# Side-chain changes in a nanobody designed against a Myxococcia FHA domain-containing protein

The starting design was a 118-residue nanobody (VHH) modelled against an FHA domain-containing protein from Myxococcia.

Target sequence: MHDGRTKRVEADFSDRAGDFLANHCATLIMASGPAAGMEWSLHGARSLAGRSPKAAIELDDRSVSLEHAVFELTGSGFGVRDLASTNGVRVNGEQALSAGLEHGDRIQLGDCELRYVVEDRPKKPKAWSVEDGAR

Starting nanobody: QVQLVETGGGLVQPGGSLKLSCAASGSISGIIVRGWYRQAPGKQRELVATMGRDGNTNSEDSVKGRFTISRDNAKNTVYLQMNSLKPEDTAVYYCNALDVGFGAEDYWGQGTQVTVSS

Folding the sequences together gives this model.
């Protein structure tokens, strides 16, 4: 089934993961609650989300498991994987064990709602400057 | 480091059963979740069943009621009991562990083939 156009899945993850981050910035934004507007940039291959102080995305909410979910880099961007959490993971309202994410997706971890945002990087690196956060 | 060794794959008739085992060794105190993935020919690897540190489990809808993940903590082993097997369950099954001791890192077994054929 692999024709001459198709990359191997495992090799594709490694190569395409680097390409995605070279060309895009991915951000999670808290959509509601006392921490609404808080942002986390997704930089690495895996980013833990949960109440744990070790979590890259630390969510201070009793409905969120200590190690609730992981955001993981795939060949086409990030996905989210439930870590057998008590309250599960929903993407755009649908419960999932894992799901690929697209720009604008809403991710619910317990009662916390996050929005996944993808922006293109410029062709050459800028100095640190975020147009949305520049005021 | 974490080492994972799967056993229990094989050839089985439709409607049959298999039990897969995955023993973990090495630096295992940071493992927060164990799971089973499968990869059928020409398809992407998919998560089939998962078990958290506290024993919570979940499984993919297509295998609910047929596959059960369980564990023996004394042996650091998780199992996948697979009942009512169908030809579409044919795949290489991979054991997985997510460890957070040194950042989030997934570890994988070598895979065990399950073939369901009449």
């Amino acid at each position: 089934m692999h024709d001459g156009r198709t990359k191997r899945v495992e090799a594709d993850f490694s190569d395409r993961a680097g390409d995605f981050l070279a060309n895009h910035c991915a951000t999670l934004i808290m959509a509601s609650g006392p921490a609404a507007g808080m942002e986390w940039s997704l930089h690495g291959a895996r980013s833990l989300a949960g109440r744990s102080p070790k979590a890259a995305i630390e969510l201070d909410d009793r409905s969120v498991s200590l190690e609730h979910a992981v955001f993981e880099l795939t060949g086409s961007g990030f996905g989210v994987r439930d870590l057998a959490s008590t309250n599960g993971v929903r993407v755009n309202g649908e419960q999932a064990l894992s799901a690929g994410l697209e720009h604008g997706d809403r991710i619910q971890l317990g009662d916390c709602e996050l929005r996944y945002v993808v922006e293109d990087r410029p062709k050459k690196p800028k100095a640190w400057s975020v147009e949305d956060g520049a005021r | 480091q974490v080492q994972l060794v799967e056993t229990g794959g094989g050839l089985v008739q439709p409607g049959g059963s298999l039990k897969l085992s995955c023993a973990a060794s090495g630096s295992i105190s940071g493992i927060i979740v164990r799971g089973w993935y499968r990869q059928a020919p020409g398809k992407q690897r998919e998560l089939v069943a998962t078990m958290g540190r506290d024993g919570n489990t979940n499984s993919e809808d297509s295998v609910k009621g047929r596959f059960t993940i369980s564990r023996d903590n004394a042996k650091n082993t998780v199992y996948l009991q697979m009942n009512s097997l169908k030809p579409e369950d044919t795949a290489v099954y991979y054991c997985n562990a997510l460890d957070v001791g040194f950042g989030a890192e997934d570890y994988w077994g070598q895979g065990t083939q399950v073939t369901v054929s009449s």

Residues are numbered sequentially along each chain, not by an antibody scheme. The nanobody's CDR3 lay across the target's strands, where Asp106 formed salt bridges with target Arg46 and Arg81. CDR1 and CDR2 met target loop residues Glu67, Leu83, Ala84 and Thr86, while framework Tyr37 and Leu47 also reached target Arg81. All structures and binding effects described here, however plausible, were computed rather than measured.

## 1. Ala104→Leu

Ala104, in CDR3, rested against target Arg46. With leucine, predicted affinity increased, and the mutant became the running best. Leu104 reached target Ser47 and Leu48 as well as Arg46, although the pose shifted and nanobody Leu98 lost contact with target Val70. The larger nonpolar side chain probably buried strand surface that alanine had left open.

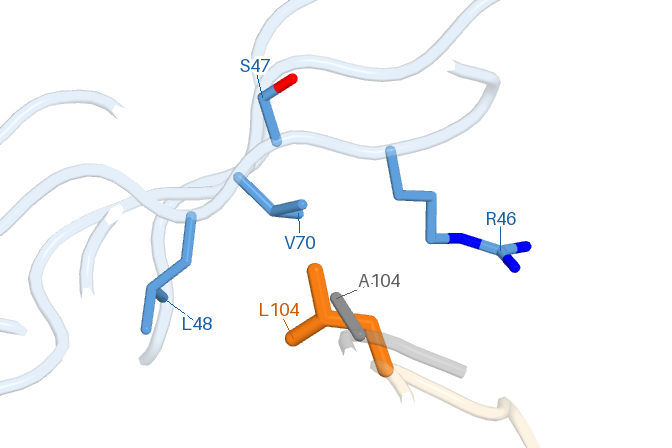
Ala104→Leu near target Arg46, Ser47, Leu48 and Val70, with the old side chain gray, the new one orange and target residues blue. In every panel, a dashed line is a polar contact in that particular model; the description keeps to bonds found in a majority of the models.

## 2. Asn56→Leu

In the running best, Asn56 of CDR2 hydrogen-bonded to the backbone of target Ala84 and Ser85. The mutant showed a large predicted loss and could not be placed reliably on the target. Leucine is similar in size but has no amide, so it probably left those backbone groups without a partner.

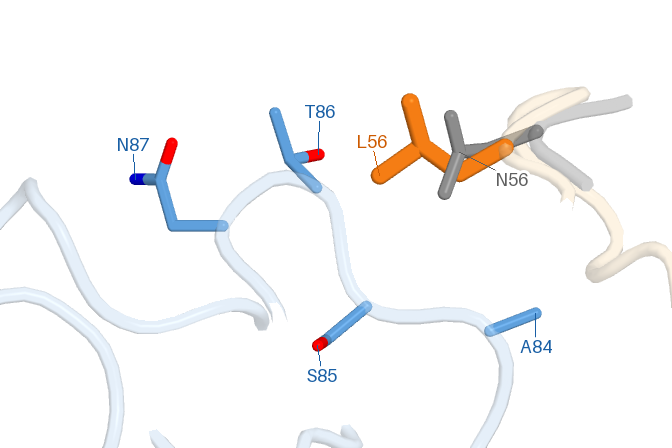
Asn56→Leu overlaid on the earlier pose, beside target Ala84, Ser85, Thr86 and Asn87.

## 3. Asn56→Ser + Asp106→Glu

This pair altered the same backbone-binding asparagine and the aspartate that bridged target Arg46 and Arg81, close to the like-charged target Glu72. It was far inferior by the score, with no dependable pose. Serine may have been too short, or glutamate too long, to preserve the polar geometry; the two effects could not be separated.

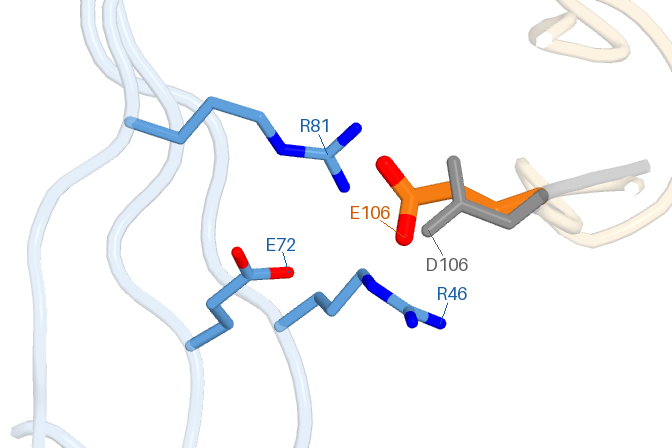
Asp106→Glu overlaid on the earlier pose, with target Arg46, Glu72 and Arg81.

## 4. Leu104→Arg

Leu104 covered target Arg46, Ser47 and Leu48. Predicted affinity decreased sharply with arginine, and the binding mode became uncertain. A positive charge beside target Arg46 and the nonpolar Leu48 would plausibly be both repelled and poorly solvated.

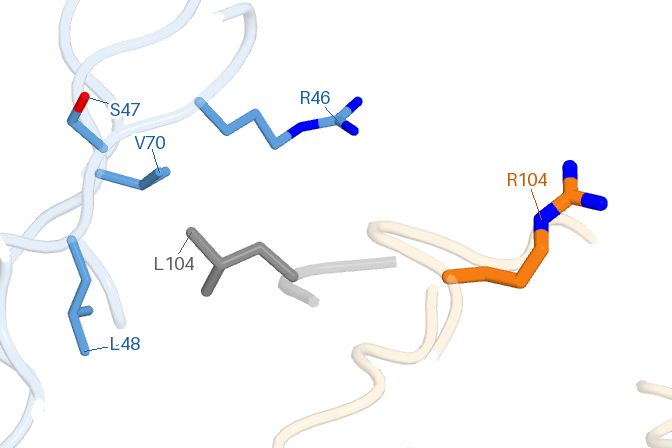
Leu104→Arg overlaid on the earlier pose, near target Arg46, Ser47, Leu48 and Val70.

## 5. Asn58→Arg + Glu105→Arg

Asn58, in CDR2, hydrogen-bonded to target Asp82 and touched Leu97, whereas Glu105, in CDR3, had no persistent target contact. Together the changes gave a predicted gain, and both were carried forward. In a shifted pose, Arg58 formed a salt bridge with target Asp82, lay against Ala84 and Gly88, and hydrogen-bonded to Gln95 and the backbone of Ser85 and Thr86. Arg105 found no steady partner. The new network may have helped, but neither change was tested alone.

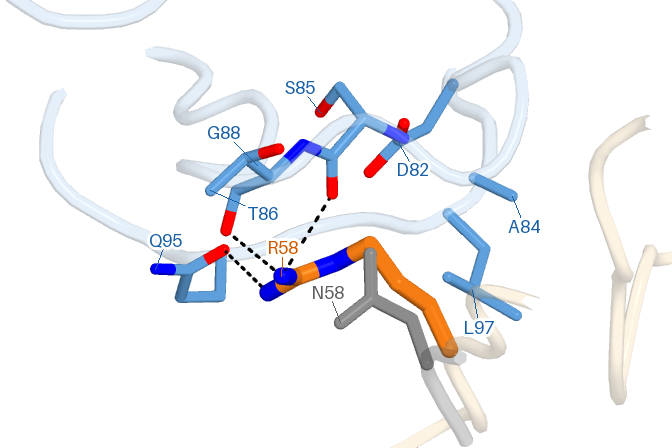
Asn58→Arg among target Asp82, Ala84, Ser85, Thr86, Gly88, Gln95 and Leu97.

## 6. Asn96→Phe

Asn96, at the base of CDR3, hydrogen-bonded to target Arg81. Predicted affinity was essentially unchanged, and the running best was retained. Phe96 only grazed Arg81, and nanobody Arg58 lost its bond to target Gln95. Both hydrogen bonds therefore seemed dispensable, perhaps because their target partners or the surrounding contacts held the interface in other ways.

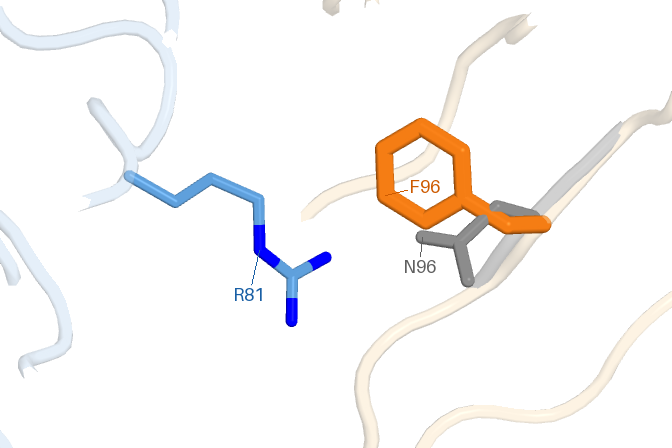
Asn96→Phe beside target Arg81, with the old nanobody overlaid on the new pose.

## 7. Asn56→Ile + Asn96→Trp

These asparagines bonded to the target's Ala84–Ser85 backbone and Arg81, respectively. Replacing both produced a large predicted loss and no credible pose. Losing the amide at 56 could suffice as an explanation, as in mutant 2, although the bulk of tryptophan may also have contributed.

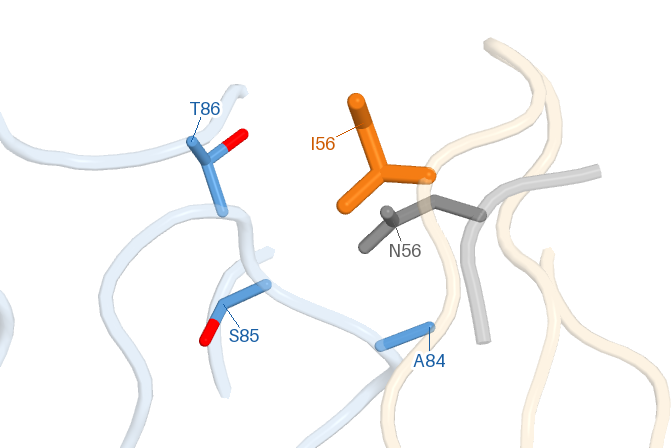
Asn56→Ile beside target Ala84, Ser85 and Thr86.

## 8. Gly52→Ser + Arg53→Tyr

In CDR2, Gly52 lightly touched target Ala84, and Arg53 formed a salt bridge with target Glu67. The mutant was comparable by the score and was not kept. Ser52 brushed target Leu83 and Ala84, Tyr53 made no lasting contact, and nanobody Val100 gained contact with target Leu48. Either the salt bridge contributed little or the new contacts offset its loss.

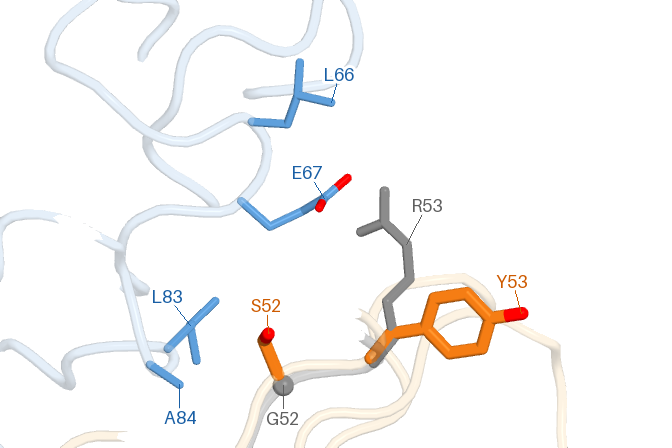
Gly52→Ser + Arg53→Tyr near target Leu66, Glu67, Leu83 and Ala84.

## 9. Arg58→Asn + Leu104→Ile

Arg58 held the network around target Asp82, and Leu104 covered target Arg46, Ser47 and Leu48. There was no appreciable predicted gain or loss, so the running best stood. The pose shifted, with Asn58 touching only target Leu97 and Ile104 keeping all three of leucine's partners. Isoleucine thus appeared to suit this patch. The contacts did not explain why losing the arginine network cost so little, which cautions against crediting Arg58 alone for mutant 5.

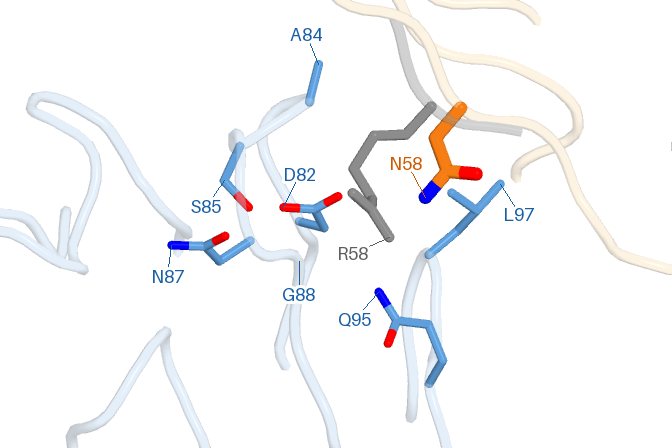
Arg58→Asn among target Asp82, Ala84, Ser85, Asn87, Gly88, Gln95 and Leu97.

## 10. Gly52→Ala + Asp99→Ser

Gly52 made only marginal contact with target Ala84, and Asp99, in CDR3, had no stable partner on the target. This mutant was superior by the score and became the running best. Ala52 packed against Ala84, while Ser99 remained without a steady contact. The added methyl group may have filled a small gap, though removing the charge at 99 could also have mattered.

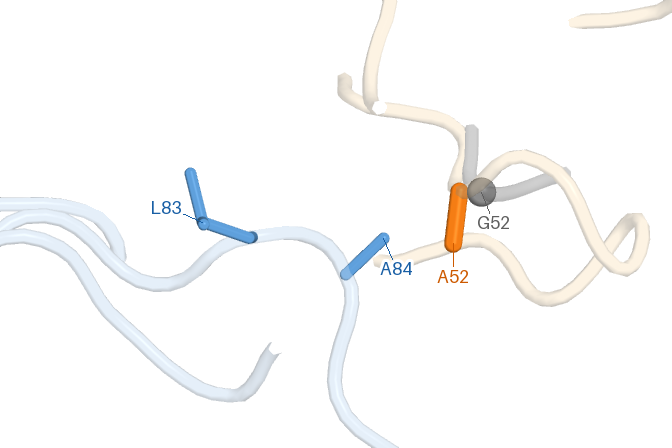
Gly52→Ala next to target Leu83 and Ala84.

## 11. Arg58→Gln + Asp106→Gln

Arg58 paired with target Asp82, and Asp106 with target Arg46 and Arg81. Neutralizing both decreased predicted affinity greatly and left the pose unresolved. Since a neutral residue at 58 had been tolerated in mutant 9, losing the Asp106 salt bridges was the likelier cause, though it was not isolated.

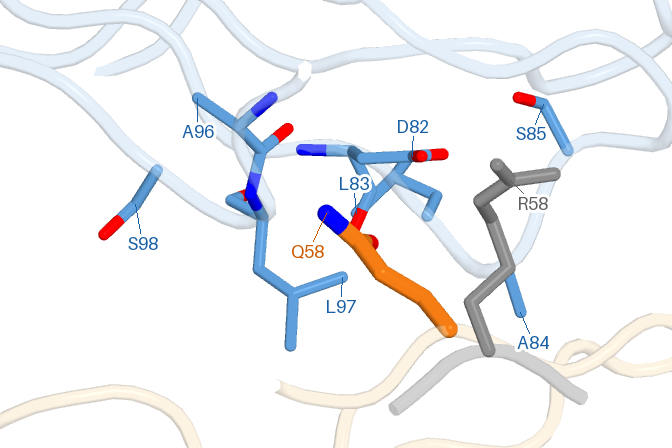
Arg58→Gln overlaid on the earlier pose, near target Asp82 to Ser85 and Ala96 to Ser98.

## 12. Val33→Pro + Leu98→Gly

Val33, in CDR1, lay against target Leu83, and Leu98, in CDR3, by now touched both Leu83 and Val70 again. A large predicted loss followed, without a trustworthy pose. Glycine probably uncovered this hydrophobic patch, and proline may have distorted CDR1; either could have been responsible.

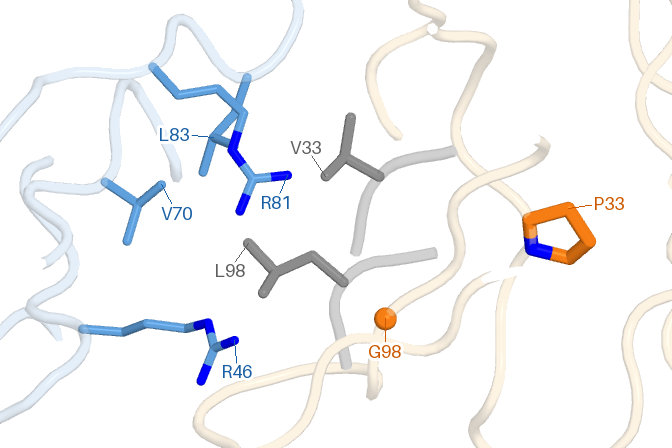
Leu98→Gly + Val33→Pro overlaid on the earlier pose, with target Arg46, Val70, Arg81 and Leu83.

## 13. Ser59→Pro

Ser59, at the end of CDR2, only skimmed target Leu97. The mutant was nevertheless far inferior by the score and had no well-defined placement. So slight a contact did not explain the result. Proline, which lacks a backbone NH, may have disrupted the nanobody strand that carries Arg58.

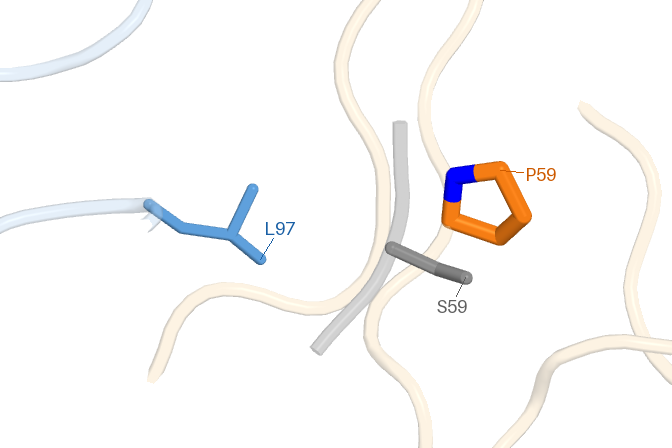
Ser59→Pro beside target Leu97.

## 14. Arg58→Glu + Leu104→Met

Arg58 bridged to target Asp82, while Leu104 covered its usual patch and now also made a backbone hydrogen bond to target Arg46. Predicted affinity decreased steeply, and no reliable complex emerged. Repulsion between Glu58 and target Asp82 was a plausible cause, but a poorer fit of the flexible methionine could not be excluded.

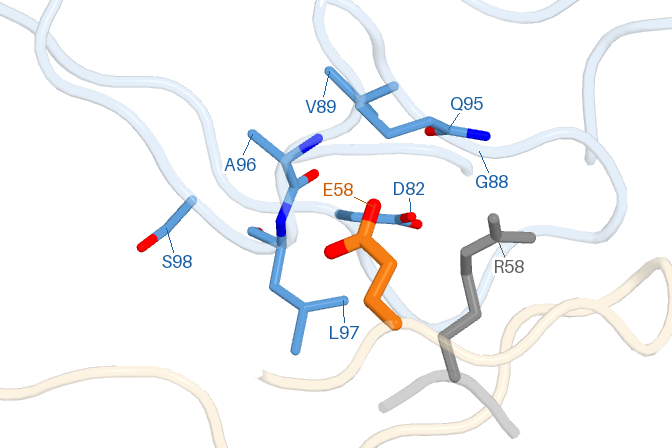
Arg58→Glu overlaid on the earlier pose, near target Asp82, Gly88, Val89, Gln95 and Leu97.

## 15. Ser59→Ile + Leu98→Tyr

Ser59 lay at the edge of target Leu97, and Leu98 sat on target Val70 and Leu83. The result was a large predicted loss with an indeterminate pose. Tyrosine may have been too bulky and polar for the space that leucine filled. Position 59 had also been sensitive in mutant 13, so isoleucine could have shared the blame.

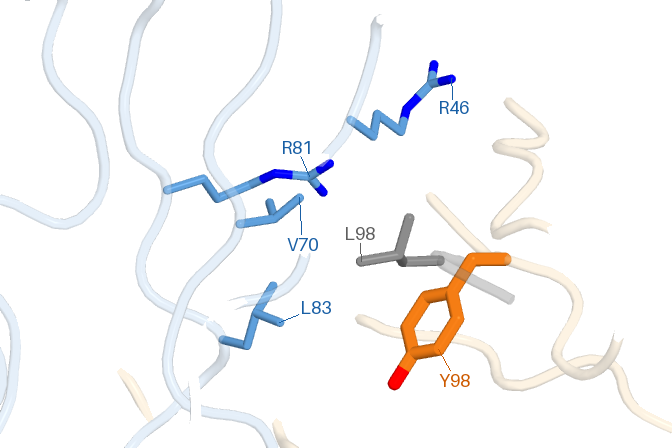
Leu98→Tyr overlaid on the earlier pose, with target Arg46, Val70, Arg81 and Leu83.

## 16. Ala52→Trp

Ala52 fitted against target Ala84. With tryptophan, the design was far inferior by the score and could not be positioned with confidence. Glycine, serine and alanine had all been accommodated here, suggesting that the indole ring was too large for the space beside the target loop.

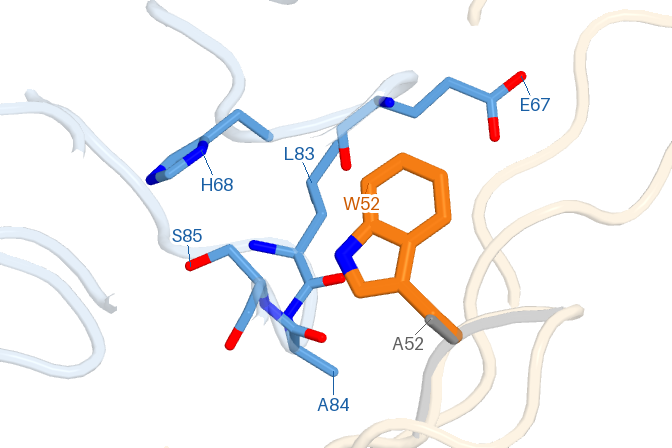
Ala52→Trp overlaid on the earlier pose, near target Glu67, His68, Leu83, Ala84 and Ser85.

## Final design and what the target favors

The best design overall was mutant 10, carrying Gly52→Ala + Asn58→Arg + Asp99→Ser + Ala104→Leu + Glu105→Arg. It was far superior to the starting design by the score, and its interface was predicted with confidence.

Final nanobody: QVQLVETGGGLVQPGGSLKLSCAASGSISGIIVRGWYRQAPGKQRELVATMARDGNTRSEDSVKGRFTISRDNAKNTVYLQMNSLKPEDTAVYYCNALSVGFGLRDYWGQGTQVTVSS

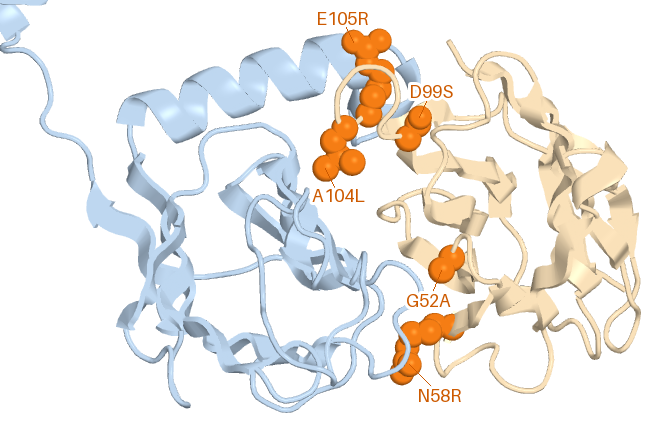
The final complex, with the target pale blue, the nanobody pale orange and side chains that differ from the start shown as orange spheres.

The predictions favored a branched aliphatic residue at nanobody position 104, covering target Arg46 to Leu48, and a small residue at 52, against target Ala84. They also favored keeping Asn56 to bond with the target's Ala84–Ser85 backbone. Single changes supported each of these preferences. Evidence from paired changes favored retaining Asp106 between target Arg46 and Arg81, and Val33 and Leu98 on the hydrophobic patch of target Leu83 and Val70. Arginine at 58 complemented target Asp82, although asparagine was tolerated alongside Ile104, and the polar contacts of nanobody Arg53 and Asn96 appeared replaceable.

The predictions disfavored a positive charge at 104, a nonpolar residue at 56, a bulky one at 52 and proline at 59. Less certainly, they also argued against an acid at 58 and against changing the size of Leu98 or the length or charge of Asp106.